How do you grip a mostly helical surface where exposed leucines, isoleucines and methionines lie right beside glutamates and aspartates? The hydrophobic groups favor being covered, while the carboxylates are costly to bury without a polar partner. That is the problem a nanobody faces at this site on the phage gp6-like head-tail connector protein from Proteiniclasticum. All the structures and binding effects here are model predictions, and experiments could show something different.

Target sequence: MSLKNEPIQYLPMAKDRINVTFSHRDEDIKRMIAEAMVKIRAWVGQIDFDPESDVSDTVGILANEMLLDYVRYKWNGSGQYFMQEHRPAILTLQMEVAKRDKKK

Starting nanobody: QVQLVESGGGLVQAGGSLRLSCAASGSFSNVILRGWYRQAPGKQRELVAAILKSGYKKYADSVKGRFTISRDNAKNTVYLQMNSLKPGDTAVYYCNLLTIEGVSLVDYWGQGTQVTVSS

Here is the predicted structure of the unmutated complex.
Amino acid sequence: MSLKNEPIQYLPMAKDRINVTFSHRDEDIKRMIAEAMVKIRAWVGQIDFDPESDVSDTVGILANEMLLDYVRYKWNGSGQYFMQEHRPAILTLQMEVAKRDKKK
Amino acid sequence: QVQLVESGGGLVQAGGSLRLSCAASGSFSNVILRGWYRQAPGKQRELVAAILKSGYKKYADSVKGRFTISRDNAKNTVYLQMNSLKPGDTAVYYCNLLTIEGVSLVDYWGQGTQVTVSS
């Protein structure tokens, strides 16, 4: 079963990232995950989100880590600072997406 | 400059256990993952396990259920607990650190530690 690009796929990882064990905020966290997907695509272009991306999938690995950090920032009320504090990571992901699209 | 120092390798009988350690020192930032790779004679280097910045863990199919990667961020150290070792696990094990430096991905590698599993 493939649930790539589905926020629910990331919920356990996101909760672990922010040290949450309760469930009454799960819908809020899923909304933050969905927002992360929209924002990251706006910054770097069309990518798939798959928490099971292989380590050799550089775009997938970088996207997963960025998504989880974005959720952490939103959870902590710091979402407005994410882009400026992660500019190197965003630029790196943009470059990796461009390399992927060129087919080496 | 970044240095990775592996330890904990050696000779062990099949069915036994070893714990590898890899301490990172020097100036680095934007860690993406820490990993363990291995290379047996005549074969290509292959991923054994990785732990991502988020804490998510990935394993090669051949080691799932037997090996466990973990880390201690305060010590900048990553560990590989290897249980139920088989002769096929014999290899040089290398630790890896993947970082973003500027806008580039940079890999750092240790010198390797020999693991030999006798039958």

Numbering is sequential along each chain, with no antibody scheme applied. Mutations are always in the nanobody, and I label target residues as such. Each design is built on, and compared with, the best one so far, which I call the working design.

The first design combines lysine 53 to serine with lysine 57 to threonine, both in CDR2. Lys53 forms a salt bridge with target Asp69, while Lys57 has no steady contact. A quick pass predicts that the pair hurts binding badly, so the starting sequence stays. The mutant has no reliable docked position. Serine may be a poor substitute beside the acidic patch, or threonine may disturb the loop, and this design cannot separate the two.

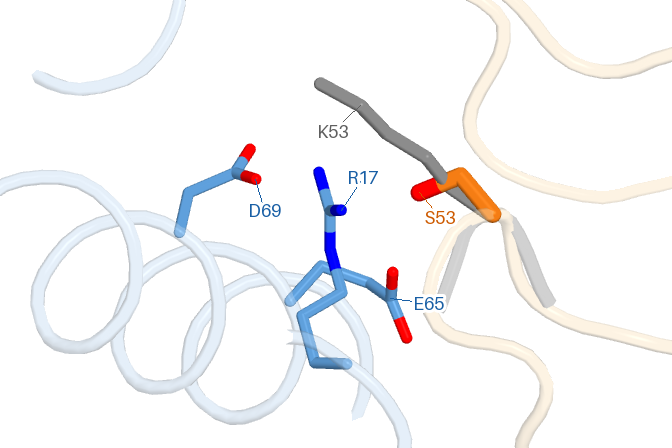
Lysine 53 to serine, overlaid on the earlier pose near target Arg17, Glu65 and Asp69, with the old side chain gray, the new one orange and target residues blue. Only one of the repeated predictions is pictured each time, with dashes for its possible hydrogen bonds; the discussion ignores those that don't recur across predictions.

Next is asparagine 30 to lysine, at a CDR1 position with no lasting contact. This mutant is expected to bind far less avidly than the working design and is dropped. The model cannot place it with confidence. One possibility is that the new lysine crowds or repels the binder's Lys53, which already pairs with target Asp69.

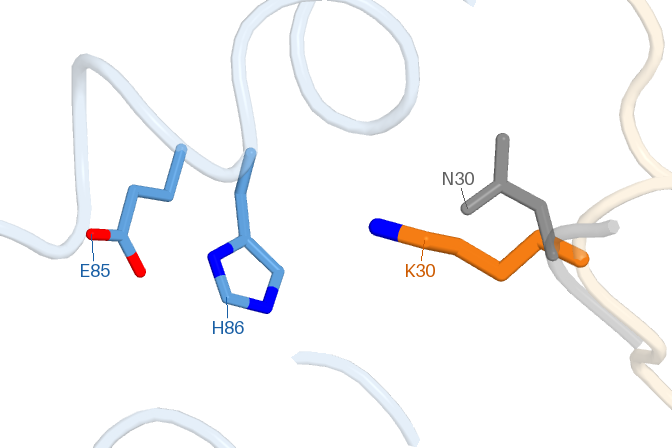
Asparagine 30 to lysine, with target Glu85 and His86.

Asparagine 30 to lysine now comes together with lysine 53 to glycine, which removes the side chain paired with target Asp69. Predicted binding improves, and both mutations enter the working design. Lys30 takes over the salt bridge, and the Gly53 backbone hydrogen-bonds to target Glu65. Since Lys30 alone fares so poorly, glycine evidently makes it acceptable, perhaps by removing a competing charge and letting the loop sit closer. Glycine's effect without Lys30 is untested at this point.

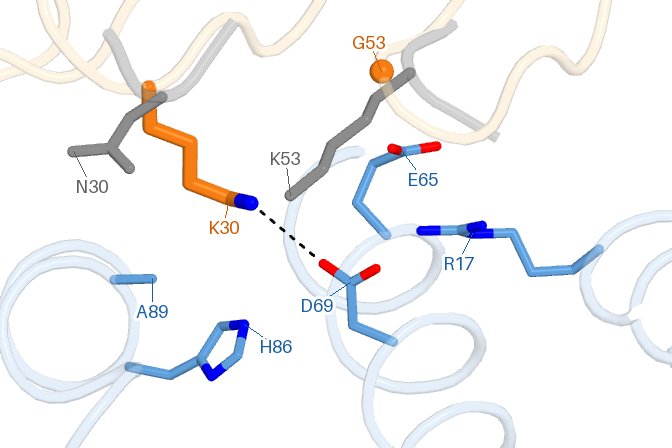
Lysine 53 to glycine and asparagine 30 to lysine, with target Arg17, Glu65, Asp69, His86 and Ala89.

Take leucine 52 to phenylalanine, where the CDR2 leucine rests against target Glu65. The model makes this a likely better binder, and Phe52 is carried forward. The ring keeps the Glu65 contact and also reaches target Ile61. A longer, flatter side chain plausibly covers more nonpolar surface on this helix, including the methylene groups of the glutamate.

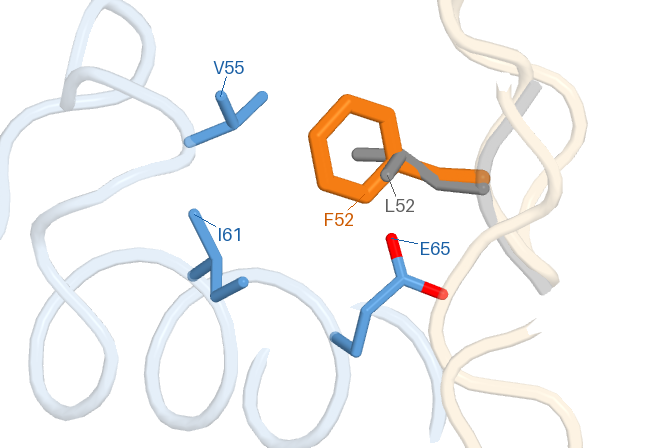
Leucine 52 to phenylalanine, with target Val55, Ile61 and Glu65.

Phenylalanine 52 to valine replaces that ring, which lies across target Ile61 and Glu65, with a short branched group. In the prediction it seems to hurt binding severely, so Phe52 stays. No convincing complex emerges. Valine is hydrophobic too, which suggests that the position also needs reach and a suitable shape.

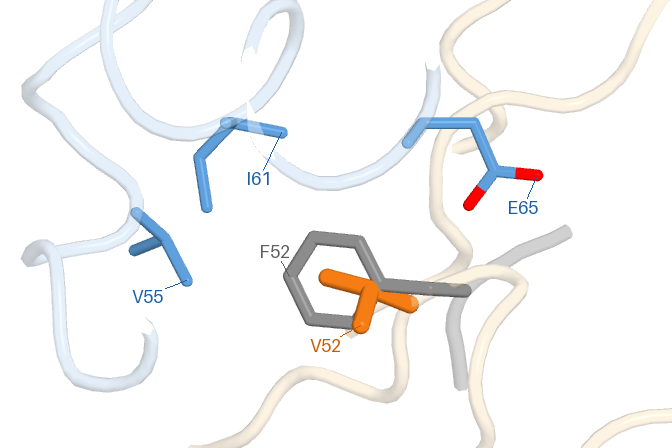
Phenylalanine 52 to valine, with target Val55, Ile61 and Glu65.

Leucine 98 to valine alters a CDR3 residue that only grazes target Ile61. By the model, this mutant should bind much less avidly, and it is not kept. Its placement on the target becomes uncertain. So faint a contact hardly explains the result, though Leu98 may support neighboring binder residues in a way the shorter valine cannot.

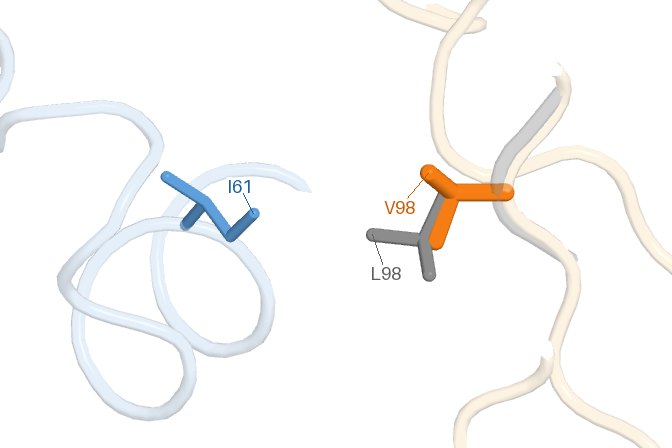
Leucine 98 to valine, overlaid on the earlier pose beside target Ile61.

The next design pairs isoleucine 32 to glutamine with leucine 105 to glutamine. Ile32 in CDR1 leans on target Leu62, and Leu105 in CDR3 nestles among target Thr58, Leu62, Thr92 and Glu96. Computed binding worsens sharply, and the working design is unchanged. The model finds no dependable pose. Both mutations bring polar amides to the same target leucine, probably spoiling a hydrophobic cluster, but neither can be blamed individually.

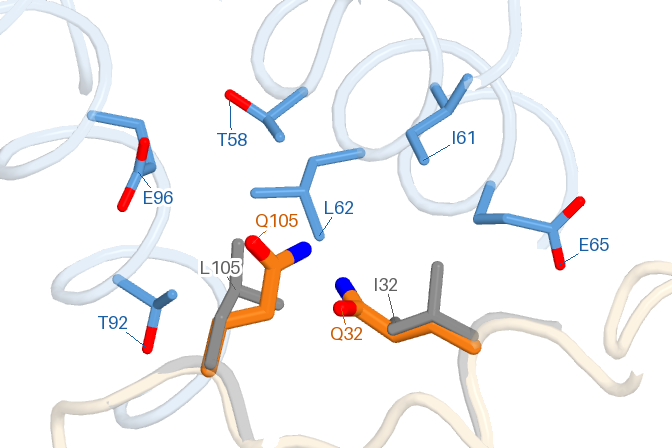
Leucine 105 to glutamine and isoleucine 32 to glutamine, overlaid on the earlier pose with target Thr58, Ile61, Leu62, Glu65, Thr92 and Glu96.

Glutamate 101 to glutamine neutralizes a CDR3 residue that makes no steady contact with the target. The prediction is for a better binder, so Gln101 joins the working design. The glutamine makes no steady contact either, and the binder's Leu105 loses its contact with target Thr92, so the contacts do not explain the gain. Removing this particular charge might ease repulsion from the acidic site or change how the loop sits.

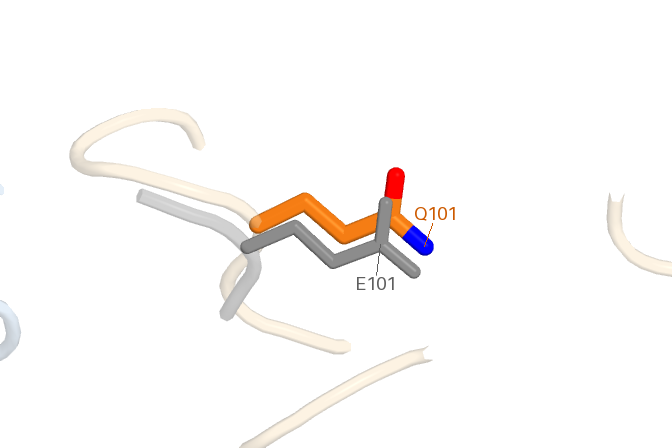
Glutamate 101 to glutamine, with no target residue close enough to draw.

Serine 104 to glutamate adds a charge further along CDR3, where the serine just brushes target Thr92. This one looks binding-neutral in the model, and Ser104 stays. Glutamate makes the same marginal contact and presumably remains in solvent. That argues against reading the result at position 101 as a general penalty on negative charge.

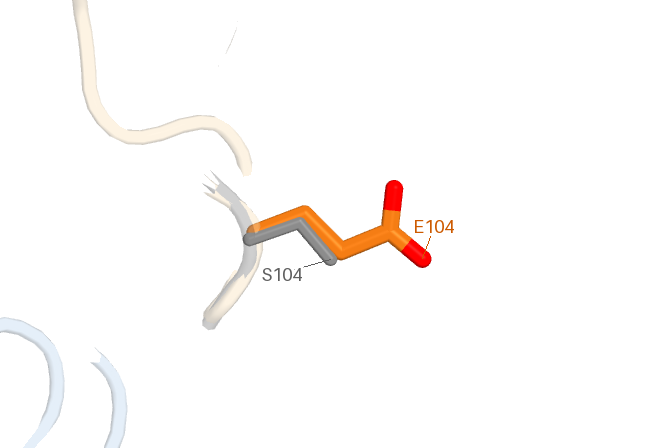
Serine 104 to glutamate, with no target residue near enough to be shown.

In leucine 105 to methionine, the outgoing residue sits against target Thr58, Leu62 and Glu96. The mutant is predicted to bind less avidly than the working design, which keeps its leucine. Methionine retains those neighbors and adds target Thr92, so touching more of the target is no guarantee of a gain. The compact, branched leucine may fit better, with less flexibility to lose on binding.

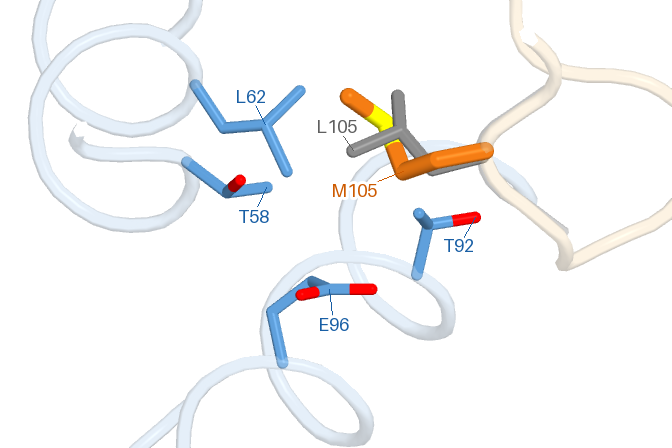
Leucine 105 to methionine, with target Thr58, Leu62, Thr92 and Glu96.

Isoleucine 100 to threonine changes a CDR3 side chain that covers target Ala89 and Thr92. Modelled binding deteriorates greatly, and Ile100 stays. The complex no longer settles into a trustworthy arrangement. Threonine keeps the beta branch but swaps an ethyl group for a hydroxyl, so it probably offers this patch too little nonpolar bulk.

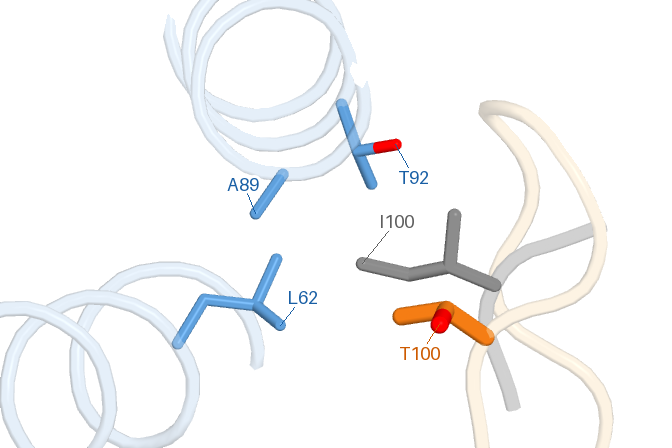
Isoleucine 100 to threonine, with target Leu62, Ala89 and Thr92.

Now consider phenylalanine 52 to tryptophan with isoleucine 100 to leucine. Phe52 contacts target Ile61 and Glu65, and Ile100 contacts target Ala89 and Thr92. The model sees a likely much poorer binder, and neither mutation is kept. It offers no firm binding position, although both replacements are hydrophobic. The indole could be too large, or leucine could branch in the wrong place, or both.

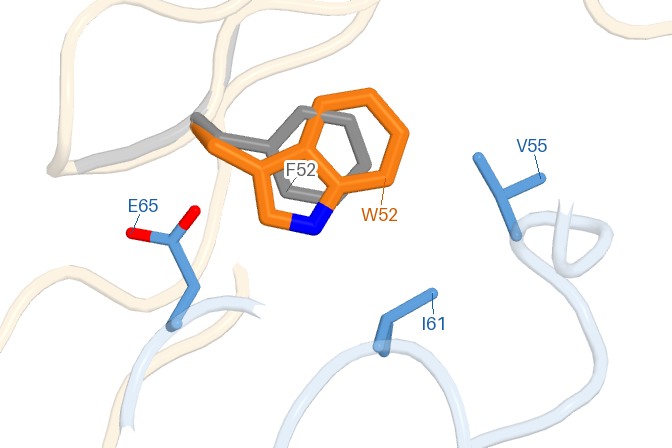
Phenylalanine 52 to tryptophan, overlaid on the earlier pose with target Val55, Ile61 and Glu65.

Valine 103 to isoleucine enlarges a CDR3 residue that lies against target Leu91 and Met95 and makes a backbone hydrogen bond to target Thr92. The computed effect on binding seems neutral, so valine stays. Isoleucine keeps the Leu91 contact and the hydrogen bond but loses Met95. The position appears to accept either branched residue, perhaps because the backbone interaction is available to both.

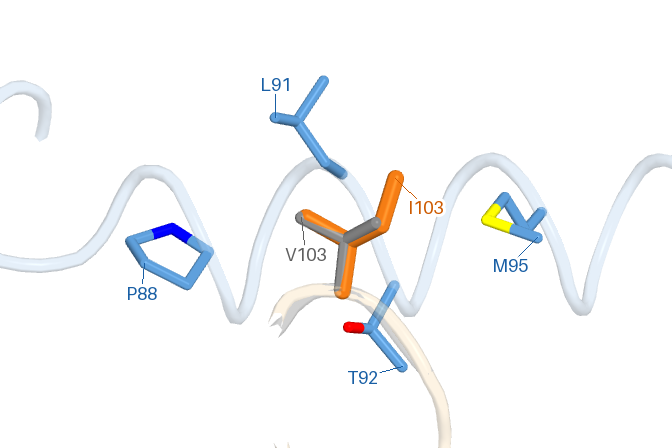
Valine 103 to isoleucine, with target Pro88, Leu91, Thr92 and Met95.

Glycine 53 to leucine puts a side chain where the CDR2 backbone hydrogen-bonds to target Glu65. This mutant is expected to bind far less avidly and is set aside. No well-defined pose is found. Lysine occupies this position in the starting design, so side chains are not ruled out altogether. With Lys30 and Phe52 present, however, there may be little room, and leucine has no way to pair with the nearby carboxylates.

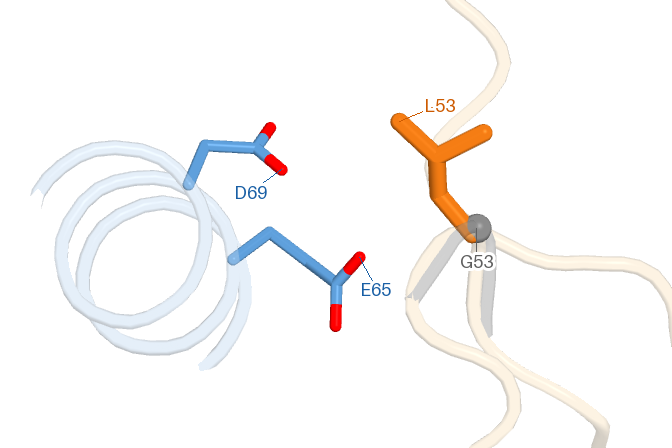
Glycine 53 to leucine, overlaid on the earlier pose with target Glu65 and Asp69.

Another double combines phenylalanine 52 to asparagine and leucine 105 to lysine. The ring meets target Ile61 and Glu65, while the leucine meets target Thr58, Leu62 and Glu96. Predicted binding falls steeply, and the working design stands. The model cannot dock this variant reliably. A lysine near target Glu96 sounds attractive, but any such pairing probably cannot repay the loss of hydrophobic packing at both positions. Their separate costs are unknown.

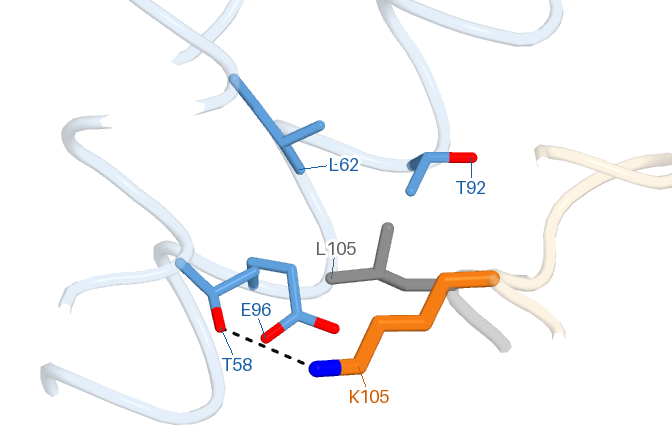
Leucine 105 to lysine, with target Thr58, Leu62, Thr92 and Glu96.

With lysine 30 to methionine, the outgoing residue both pairs with target Asp69 and lies along target Ala89. The model puts the mutant about on par with the working design, and Lys30 stays. Methionine keeps the Ala89 contact without the salt bridge. That suggests the charge pair is dispensable here, with the long nonpolar stretch common to both residues perhaps doing the useful work.

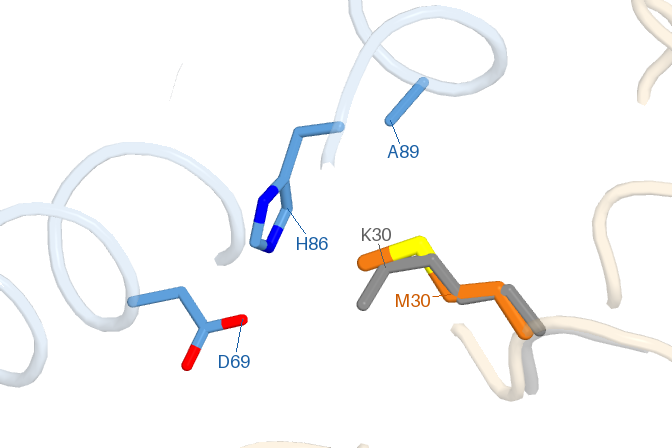
Lysine 30 to methionine, with target Asp69, His86 and Ala89.

Phenylalanine 52 to isoleucine and glycine 53 to lysine change adjacent CDR2 residues, the ring on target Ile61 and Glu65 and the backbone bonded to target Glu65. In the model the pair seems to hurt binding heavily, and neither is adopted. The nanobody docks differently, with Ile52 against target Thr92, Met95 and Glu96 and Lys53 lacking a steady partner. Losing the ring and having lysines at both 30 and 53 again could each undermine the original arrangement.

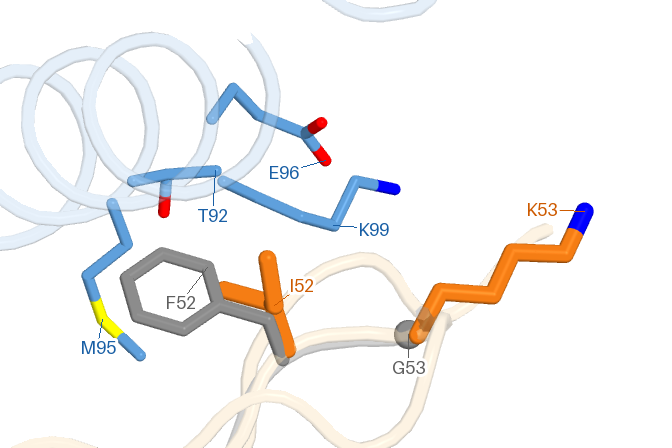
Phenylalanine 52 to isoleucine and glycine 53 to lysine, with the earlier binder overlaid on the new pose near target Thr92, Met95, Glu96 and Lys99.

Isoleucine 32 to aspartate swaps out the CDR1 residue resting on target Leu62. The prediction is that it should bind far less avidly, so Ile32 is retained. The model yields no credible pose. Burying a carboxylate against a leucine, on an already acidic surface, is probably very costly.

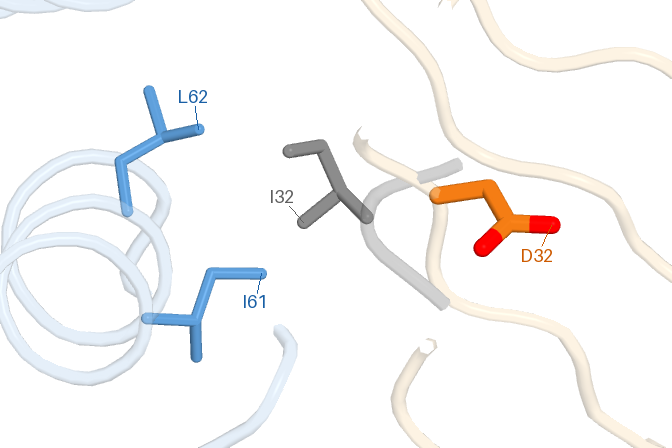
Isoleucine 32 to aspartate, overlaid on the earlier pose with target Ile61 and Leu62.

Phenylalanine 52 to serine trades the ring on target Ile61 and Glu65 for a small polar group. Computed binding worsens markedly, and Phe52 stays. Serine scarcely reaches target Glu65, and the nanobody shifts. Its Lys58 loses a hydrogen bond to the backbone of target Ser53, and its Leu105 leaves target Thr58. The ring therefore seems to help position contacts well beyond its own.

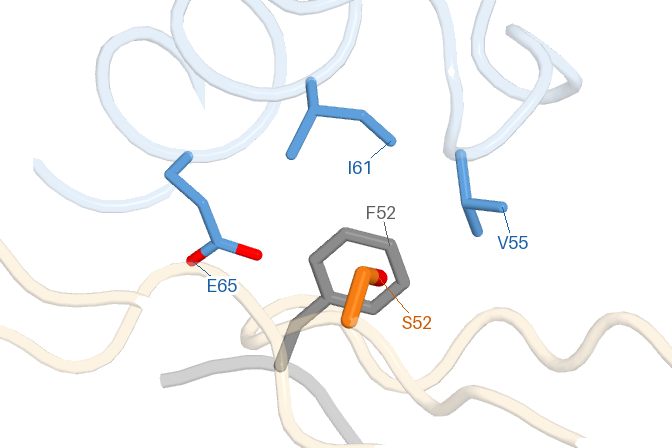
Phenylalanine 52 to serine, with target Val55, Ile61 and Glu65.

The best design overall carries asparagine 30 to lysine, leucine 52 to phenylalanine, lysine 53 to glycine and glutamate 101 to glutamine. It is predicted to bind far better than the start, with a confidently modelled interface.

Final nanobody: QVQLVESGGGLVQAGGSLRLSCAASGSFSKVILRGWYRQAPGKQRELVAAIFGSGYKKYADSVKGRFTISRDNAKNTVYLQMNSLKPGDTAVYYCNLLTIQGVSLVDYWGQGTQVTVSS

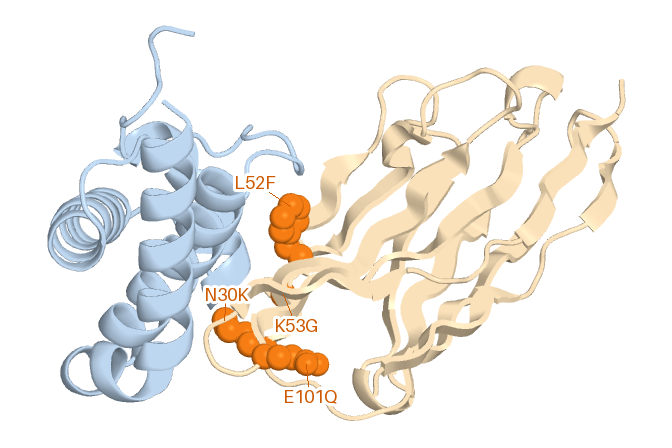
The whole final complex, with the target pale blue, the binder pale orange and the side chains that differ from the start as orange spheres.

What the predictions favor on this target is closely fitted hydrophobic packing, bordered by hydrogen bonds. In the binder, that means phenylalanine at 52 over target Ile61 and Glu65, isoleucine at 32 and leucine at 105 around target Leu62, and isoleucine at 100 on target Ala89 and Thr92. Valine or isoleucine suits 103, beside target Leu91, and Leu98 is worth keeping despite its slight contact.

At the acidic edge, the model favors glycine at 53, hydrogen-bonding to target Glu65 along with the binder's Ser54, and a long side chain at 30, either lysine or methionine. Glutamine is preferred to glutamate at 101, while 104 tolerates an acid. The binder's Leu33 and Leu47 on target Val55, Tyr56 on target Met13, and Lys58 on the backbone of target Glu52 and Ser53 complete the modelled interface, though their importance is untested.

The predictions argue against polar or charged residues at the hydrophobic positions, shorter side chains at 52, 98 or 100, bulk at 53 in this background, and lysines at 30 and 53 together.